Mutations in an antibody Fv designed against SdhE

The target was FAD assembly factor SdhE from unclassified Candidatus Kentron.

Target sequence: MNEYAKLEWRCRRGMRELDLLLGRFLKSQYNSLTDVDRDLFTQFLEEPNEKIMACLLGNAIPDDRYTDLIERIRAHGVVAST

Starting Fv, with heavy and light chains each numbered sequentially: VH: QVQLQESGPGLVKPSETLSLTCTVSGFSVSDDNQHWVRQAPGKGLEWLGVILQSGATLYNTPFTSRLTISVDTSKNQFSLKLSSVTAADTAVYYCARDILRQGLHWGQGTLVTVSS VL: EIVLTQSPDFQSVTPKEKVTITCRASQSVGTYLHWYQQKPDQSPKLLIKHASTLESGIPSRFSGSGSGTDFTLTINSLEAEDAATYYCQQNLEVILTFGQGTKLEIK

Predicted complex (target, then binder):
Amino acid sequence: MNEYAKLEWRCRRGMRELDLLLGRFLKSQYNSLTDVDRDLFTQFLEEPNEKIMACLLGNAIPDDRYTDLIERIRAHGVVAST
Amino acid sequence: QVQLQESGPGLVKPSETLSLTCTVSGFSVSDDNQHWVRQAPGKGLEWLGVILQSGATLYNTPFTSRLTISVDTSKNQFSLKLSSVTAADTAVYYCARDILRQGLHWGQGTLVTVSS
Amino acid sequence: EIVLTQSPDFQSVTPKEKVTITCRASQSVGTYLHWYQQKPDQSPKLLIKHASTLESGIPSRFSGSGSGTDFTLTINSLEAEDAATYYCQQNLEVILTFGQGTKLEIK
């Protein structure tokens, strides 16, 4: 409850595309995250916006610890285009 | 352009509920995070709480049992209720918009006096 | 809870002088530190966002610097209308917190 709201607070980065991607991921996946997953997501959100963007929206190779998280964010943060 | 305007009674009796409304214009109340902050006369600024885009709320620790922040999207308003007030709750109350975690943009403020 | 401590609490200053106000955080807030100006009987006004970015419409004599735990607001050539109370505020974490304020008066 409060933990969801704290993560939601941290997902607002001031960059429209990034904010939508992180927000959609959190909304759809929060209940399926373990405590370990939530800690890892919190660590990822401490990274600079440029790094987060490069990993999620660009071609940067993520740190090994974030690989599974980033794949999960990409898979669940995108709205299907028609 | 963007405006926030507080409204509500300026005088509230002890033990009753303080109720304020913030009417916003120039943006939708559901687009960003909306805050309440207060300032006792001659004192500093005290953050009360926030309502997030999801409707989730976070409250400052002393107020968790007495404070309710809510939103009415159809009226483009958000509100504050603070129960069981005492003289210590006398303050100017501000609503504020949180633009992309880049700081607060404040309403005009409204003085609420708690007195018998 | 992140405590913000400003220095000084009060300063009486002469026009045209440089004024420096500091804000120290009890733990790192990165650059999520903002400065507000509040004149008597007015609501606070955002001056500096994200430690060092000047808000639109704010005079260039105001500047901010710092990151982590130590932050500074500088007024390079004080003007009479700058007499006000200044607050720092962090929004890295909820609970959001403000410094206790620094009151500037004109000599």
């Amino acid at each position: 409850m409060n933990e969801y709201a704290k993560l939601e607070w941290r997902c607002r980065r001031g960059m429209r595309e990034l904010d939508l991607l992180l927000g959609r991921f959190l909304k759809s996946q929060y209940n399926s995250l373990t405590d370990v997953d939530r800690d890892l997501f919190t660590q990822f959100l401490e990274e600079p916006n440029e790094k987060i963007m490069a990993c999620l929206l660009g071609n940067a190779i993520p740190d090994d610890r974030y690989t599974d998280l980033i794949e999960r964010i990409r898979a669940h943060g995108v709205v299907a285009s028609t | 352009q963007v405006q926030l305007q507080e409204s509500g009674p300026g005088l509230v009796k002890p033990s009753e509920t303080l109720s304020l409304t913030c009417t916003v214009s120039g943006f939708s109340v559901s687009d960003d995070n909306q805050h309440w902050v207060r300032q006792a006369p001659g004192k500093g600024l005290e953050w009360l709480g926030v309502i997030l885009q999801s409707g989730a709320t976070l409250y400052n620790t002393p107020f968790t049992s007495r404070l309710t922040i809510s939103v009415d999207t159809s009226k483009n308003q958000f509100s504050l209720k603070l129960s069981s007030v005492t003289a210590a709750d006398t303050a100017v109350y501000y609503c504020a918009r949180d633009i992309l975690r880049q700081g607060l943009h404040w309403g005009q403020g409204t003085l609420v006096t708690v007195s018998s | 809870e992140i405590v913000l401590t400003q220095s000084p609490d009060f300063q009486s200053v002469t026009p045209k002088e440089k004024v420096t106000i500091t804000c120290r955080a009890s733990q790192s807030v990165g650059t999520y530190l903002h400065w507000y100006q509040q004149k008597p009987d007015q609501s606070p006004k955002l001056l500096i966002k994200h430690a060092s970015t000047l808000e639109s419409g704010i005079p260039s004599r105001f500047s901010g610097s710092g990151s982590g735990t130590d932050f500074t607001l500088t007024i390079n050539s004080l003007e009479a209308e700058d007499a006000a109370t200044y607050y720092c505020q962090q929004n890295l974490e909820v609970i959001l917190t403000f410094g206790q304020g620094t009151k500037l008066e004109i000599k």

None of these antibodies was made or assayed, so every structure and binding effect is a prediction.

The first trial made heavy L100→W in CDR-H3 of the starting design, and predicted affinity was essentially unchanged. Leucine had rested against target G14, while tryptophan also reached target R12, and heavy L58 lost touch with target N2. The larger ring brought no net benefit, so the starting design remained the template, the best design so far and the basis for the next trial.

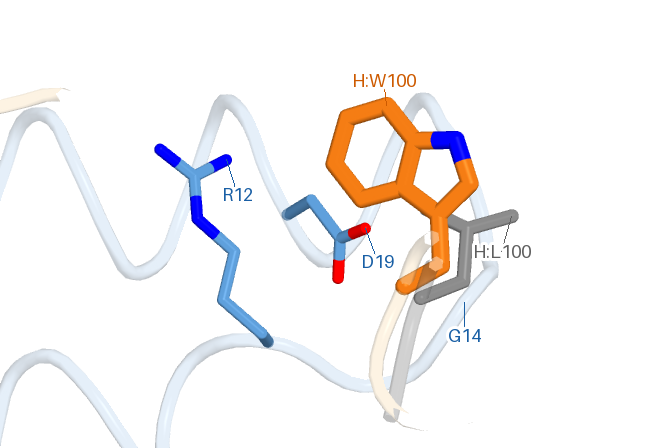
Heavy L100→W with target R12, G14 and D19, showing the old side chain in gray, the new one in orange and target residues in blue. Here and below, any dashes link polar atoms that lie close in one sampled model; a bond that most other predictions lack is treated as absent in the text.

Heavy D32→Q, in CDR-H1, also left predicted binding about level and was not kept. Aspartate had formed a salt bridge with target R12, which the neutral glutamine only grazed. In this setting, a polar amide could apparently stand in for the charge.

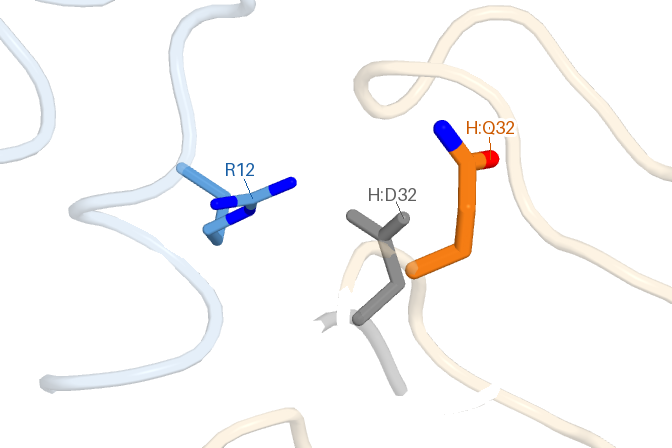
Heavy D32→Q beside target R12.

The third trial, light L92→D in CDR-L3, gave neither a predicted gain nor a loss. The backbone hydrogen bond from this position to target W9 disappeared, as did the contacts of heavy N33 and D98 with that tryptophan and of heavy L58 with target N2. The contacts do not explain why these losses cost so little. The template stayed as it was.

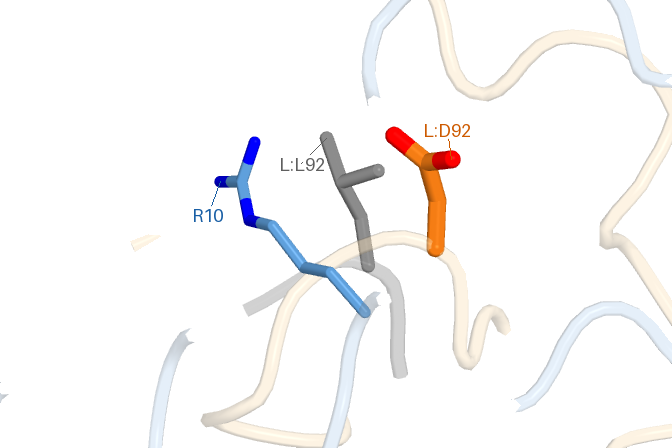
Light L92→D with target R10.

Heavy H35→W in CDR-H1 and heavy R101→A in CDR-H3 together were predicted to weaken binding. Both original residues had lain against target W9, and the arginine had also contacted target R12 and hydrogen-bonded to its backbone. The variant could not be placed reliably on the target and was dropped. Crowding by the new ring or removal of the arginine could each have been responsible.

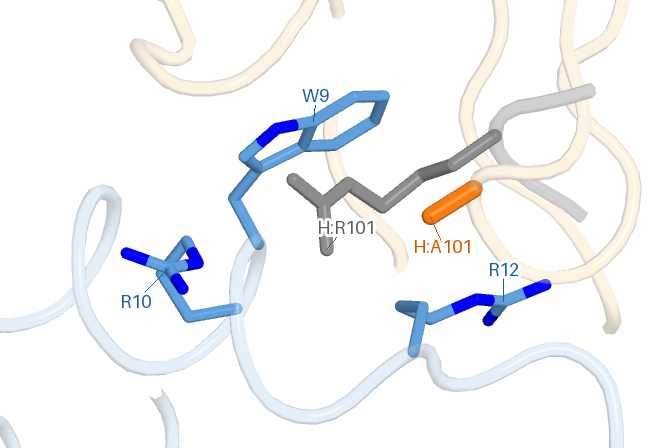
Heavy R101→A with target W9, R10 and R12.

With heavy L52→Y in CDR-H2, predicted affinity fell sharply. Leucine had fitted against A5 and E8 on the target helix, whereas no dependable binding arrangement emerged for tyrosine. A long, rigid aromatic side chain probably could not fit so close to the helix, and leucine was retained.

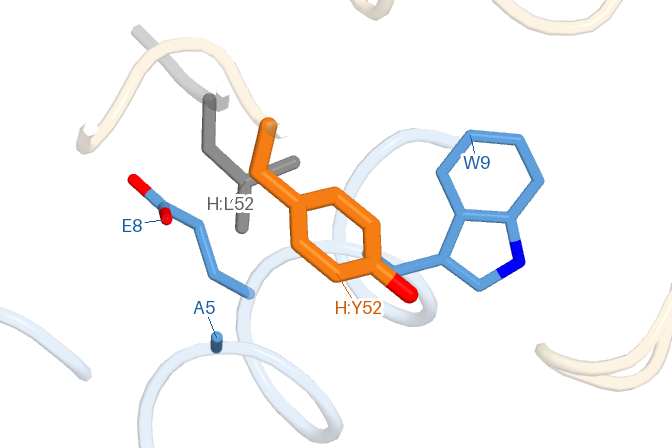
Heavy L52→Y with target A5, E8 and W9.

The sixth trial combined heavy S54→T in CDR-H2 with heavy D98→P in CDR-H3, for a large predicted loss. Serine had hydrogen-bonded to target E8 through both backbone and side chain, and aspartate had touched target W9. The new complex was too uncertain to interpret. Threonine's extra methyl group may have disturbed the bonding geometry, or proline may have distorted its loop. Neither mutation was kept.

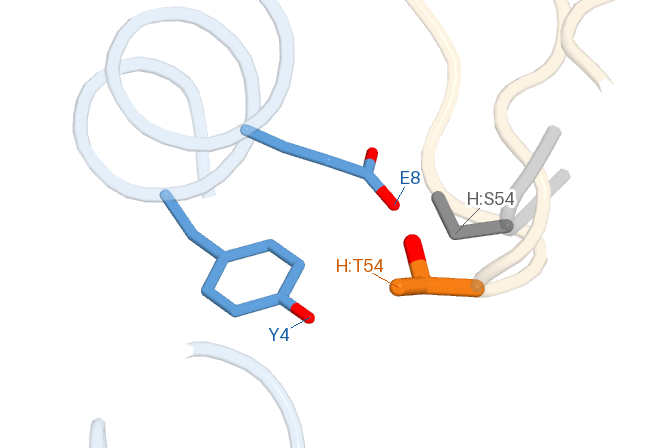
Heavy S54→T with target Y4 and E8.

Heavy Q53→R, in CDR-H2, was predicted to strengthen binding. Glutamine's hydrogen bond to target R12 gave way to packing between the two arginines, while heavy D98 lost its contact with target W9. Like charges ordinarily repel, but arginines can stack their flat guanidinium groups, especially with acids nearby. Heavy D32 and target E8 may have offered that compensation. This variant became the template.

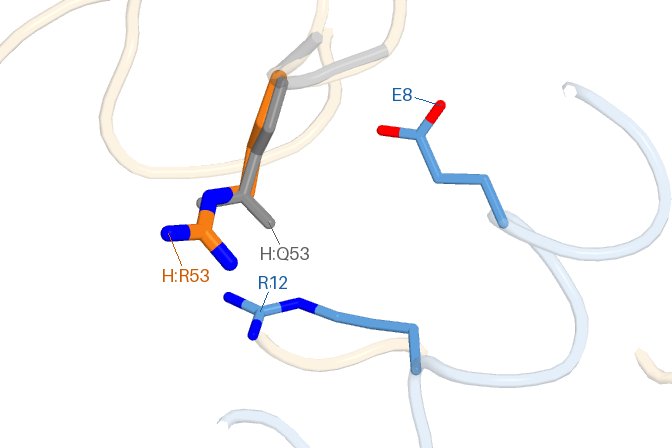
Heavy Q53→R with target E8 and R12.

On the new template, heavy D32→A caused a steep fall in predicted affinity and was discarded. Alanine could not form the salt bridge to target R12, and the Fv had no well-defined placement. Glutamine had been tolerated here earlier, so the missing charge alone is an incomplete explanation. The position may need a polar side chain, or the acid may have mattered more once heavy R53 added positive charge nearby.

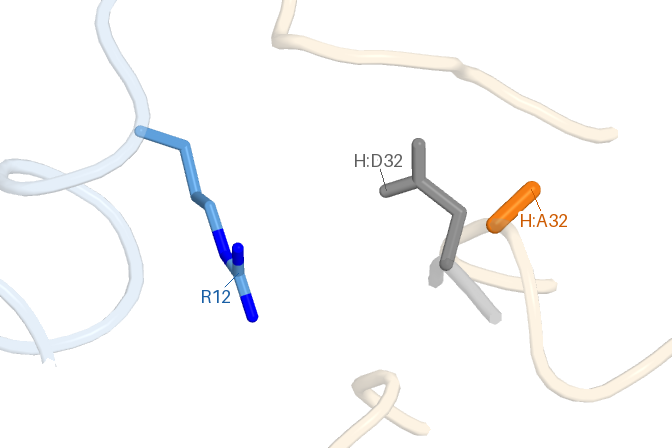
Heavy D32→A beside target R12.

The ninth trial paired heavy L100→A in CDR-H3 with light N91→V in CDR-L3 and produced a predicted gain. In the template, the leucine had only skirted target R12, R13, G14 and D19, whereas alanine settled against R12. Valine preserved the backbone hydrogen bond that asparagine had made to target W9. Elsewhere, heavy L58, D98 and R101 gained packing against target K6, W9 and R10, respectively, while heavy R101 stopped packing against target R12 and light L92 lost its backbone bond to target W9. The pair may have let the loops seat more closely, though neither mutation can be credited alone. Both were carried forward.

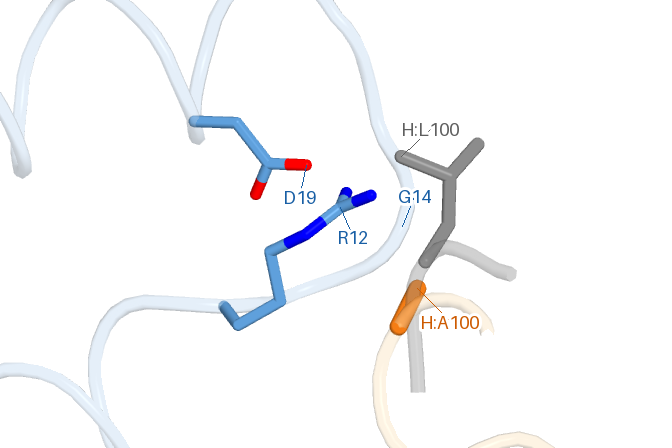
Heavy L100→A with target R12, G14 and D19.

Light V94→F, in CDR-L3, lowered predicted affinity. Valine had packed against target W9, while phenylalanine lay against target K6 instead. Trading a compact hydrophobic contact with the indole ring for one with a flexible lysine was probably unfavorable, and valine stayed.

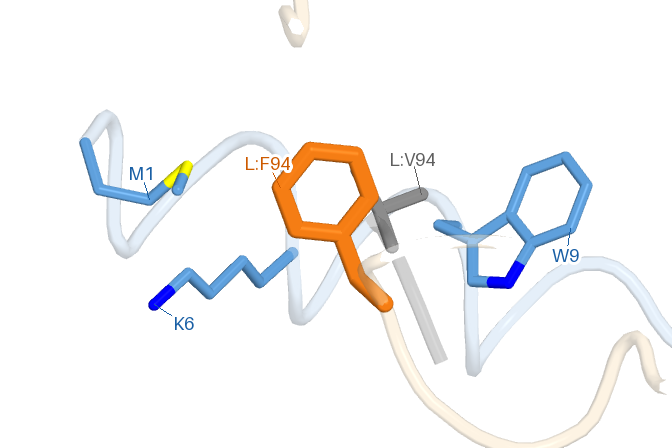
Light V94→F with target M1, K6 and W9.

Heavy L52→V brought a predicted loss as well and was set aside. The shorter side chain still met target E8 but no longer reached target A5. Taken with the tyrosine result, this suggests a space of closely defined size, which leucine spanned without overfilling.

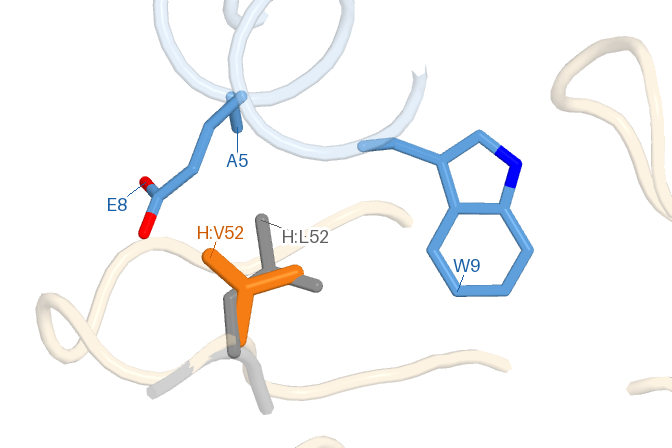
Heavy L52→V with target A5, E8 and W9.

In the twelfth trial, heavy S54→N was predicted to weaken binding. Serine's hydrogen bonds to target E8 were lost, leaving asparagine in only marginal contact with target Y4 and E8, and heavy A100 came away from target R12. Although asparagine can donate hydrogen bonds, its longer reach apparently did not suit this geometry. The template kept serine.

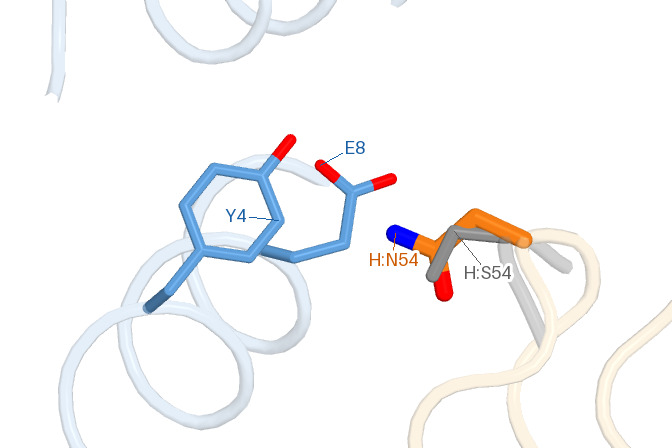
Heavy S54→N with target Y4 and E8.

With heavy A56→N, also in CDR-H2, predicted affinity rose. Alanine had scarcely reached target N2, A5 and E8, whereas asparagine made a hydrogen bond to E8. Heavy S54 gave up its backbone bond to that glutamate but kept the one from its hydroxyl. Offering the carboxylate another side-chain donor seems to have outweighed the loss, and the mutation joined the template.

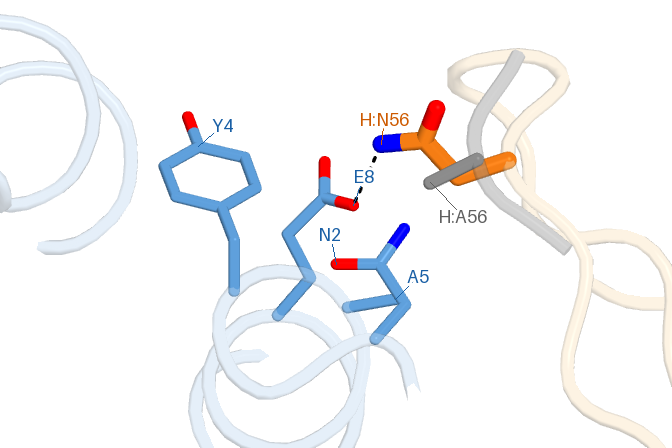
Heavy A56→N with target N2, Y4, A5 and E8.

Heavy S54→G and light V91→L together gave a predicted loss. Glycine lacked the hydroxyl that had bonded to target E8, and leucine packed against target W9 without valine's backbone hydrogen bond. Each mutation removed a polar interaction, so either could have contributed, and the pair was not adopted.

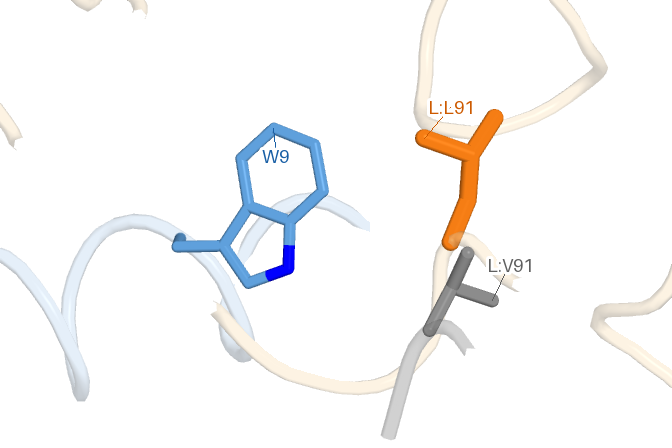
Light V91→L beside target W9.

The fifteenth trial repeated light L92→D on the current template, and predicted affinity again held roughly steady. Leucine had by now only brushed target W9 and R10, while aspartate formed a salt bridge with R10. The new ion pair may have done little more than repay the cost of shedding water, particularly as light E93 already paired with that arginine. The template was unchanged.

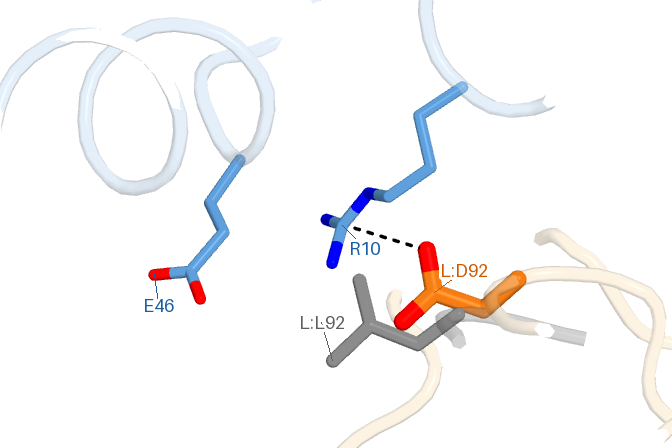
Light L92→D with target R10 and E46.

Combining heavy S54→H with light V91→M was predicted to weaken binding. Histidine lay against target E8 and methionine against target W9, each in place of a hydrogen bond. Heavy N56 gained contact with target A5 and light L92 recovered its backbone bond to target W9, but light Y32 lost its hydrogen bond to target R13. The added packing apparently did not make up for the lost bonds, although the two mutations cannot be judged separately. Neither was retained.

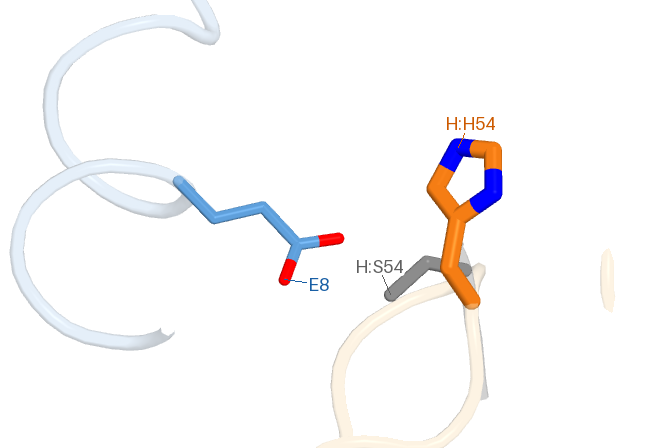
Heavy S54→H beside target E8.

Heavy R101→L, in CDR-H3, made predicted affinity fall. Arginine had hydrogen-bonded to the backbone of target W9, R10 and R12 and packed against W9 and R10, whereas leucine kept only the packing on W9. Light E93 also lost its salt bridge to target R10. New contacts from heavy A100 to target R13 and from light Y32 to target E46 and E47 did not compensate. Arginine's bonds to backbone carbonyls at the end of the helix probably outweighed any repulsion from nearby target R13, and it stayed in the template.

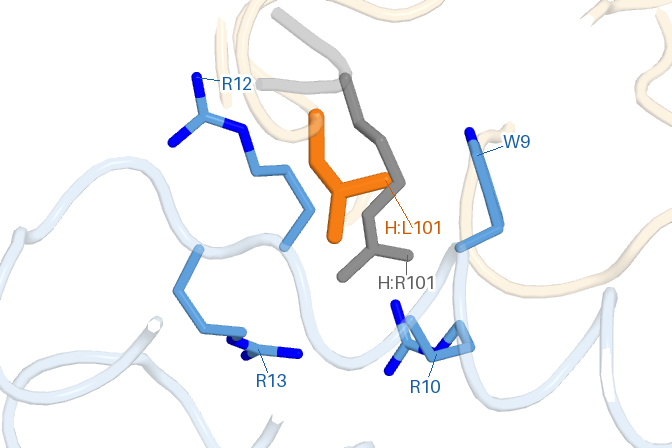
Heavy R101→L with target W9, R10, R12 and R13.

The best design came from the thirteenth trial and carried heavy Q53→R, A56→N and L100→A with light N91→V. It showed a large predicted gain over the start, and its interface was modelled with moderate confidence.

Its sequence: VH: QVQLQESGPGLVKPSETLSLTCTVSGFSVSDDNQHWVRQAPGKGLEWLGVILRSGNTLYNTPFTSRLTISVDTSKNQFSLKLSSVTAADTAVYYCARDIARQGLHWGQGTLVTVSS VL: EIVLTQSPDFQSVTPKEKVTITCRASQSVGTYLHWYQQKPDQSPKLLIKHASTLESGIPSRFSGSGSGTDFTLTINSLEAEDAATYYCQQVLEVILTFGQGTKLEIK

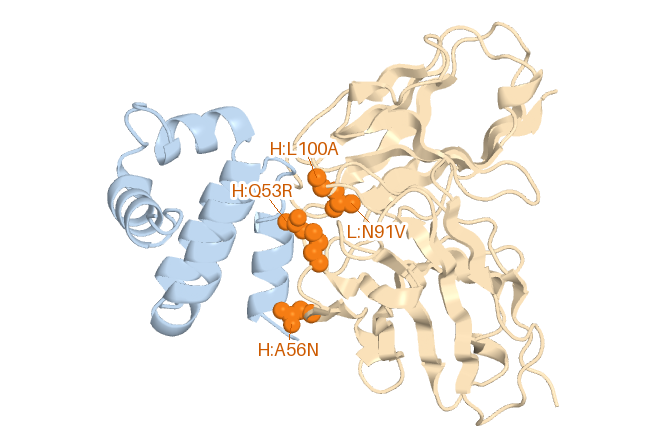
The whole final complex, with the target in pale blue, the Fv in pale orange and side chains that differ from the start as orange spheres.

The predictions favor a binder that grips the target's first helix and the following loop, centered on E8, W9 and R12. Around target W9, they favor heavy H35 and the aliphatic light V94 and L96, with a backbone hydrogen bond from light V91. Along the helix, they favor leucines at heavy 52 and 58 for packing, and the small donors heavy S54 and N56 for target E8. Near target R12, the preferred set is an acid at heavy 32, arginine at heavy 53 and, in company with light V91, alanine at heavy 100. Heavy R101 supplies hydrogen bonds to the target backbone, while light E93 and Y32 engage target R10 and R13.

The predictions argue against tyrosine or valine at heavy 52, phenylalanine at light 94 and alanine at heavy 32, and every variant that replaced heavy S54 or R101 lost predicted affinity. Extra bulk at heavy 100 and an extra salt bridge from light 92 offered no predicted advantage.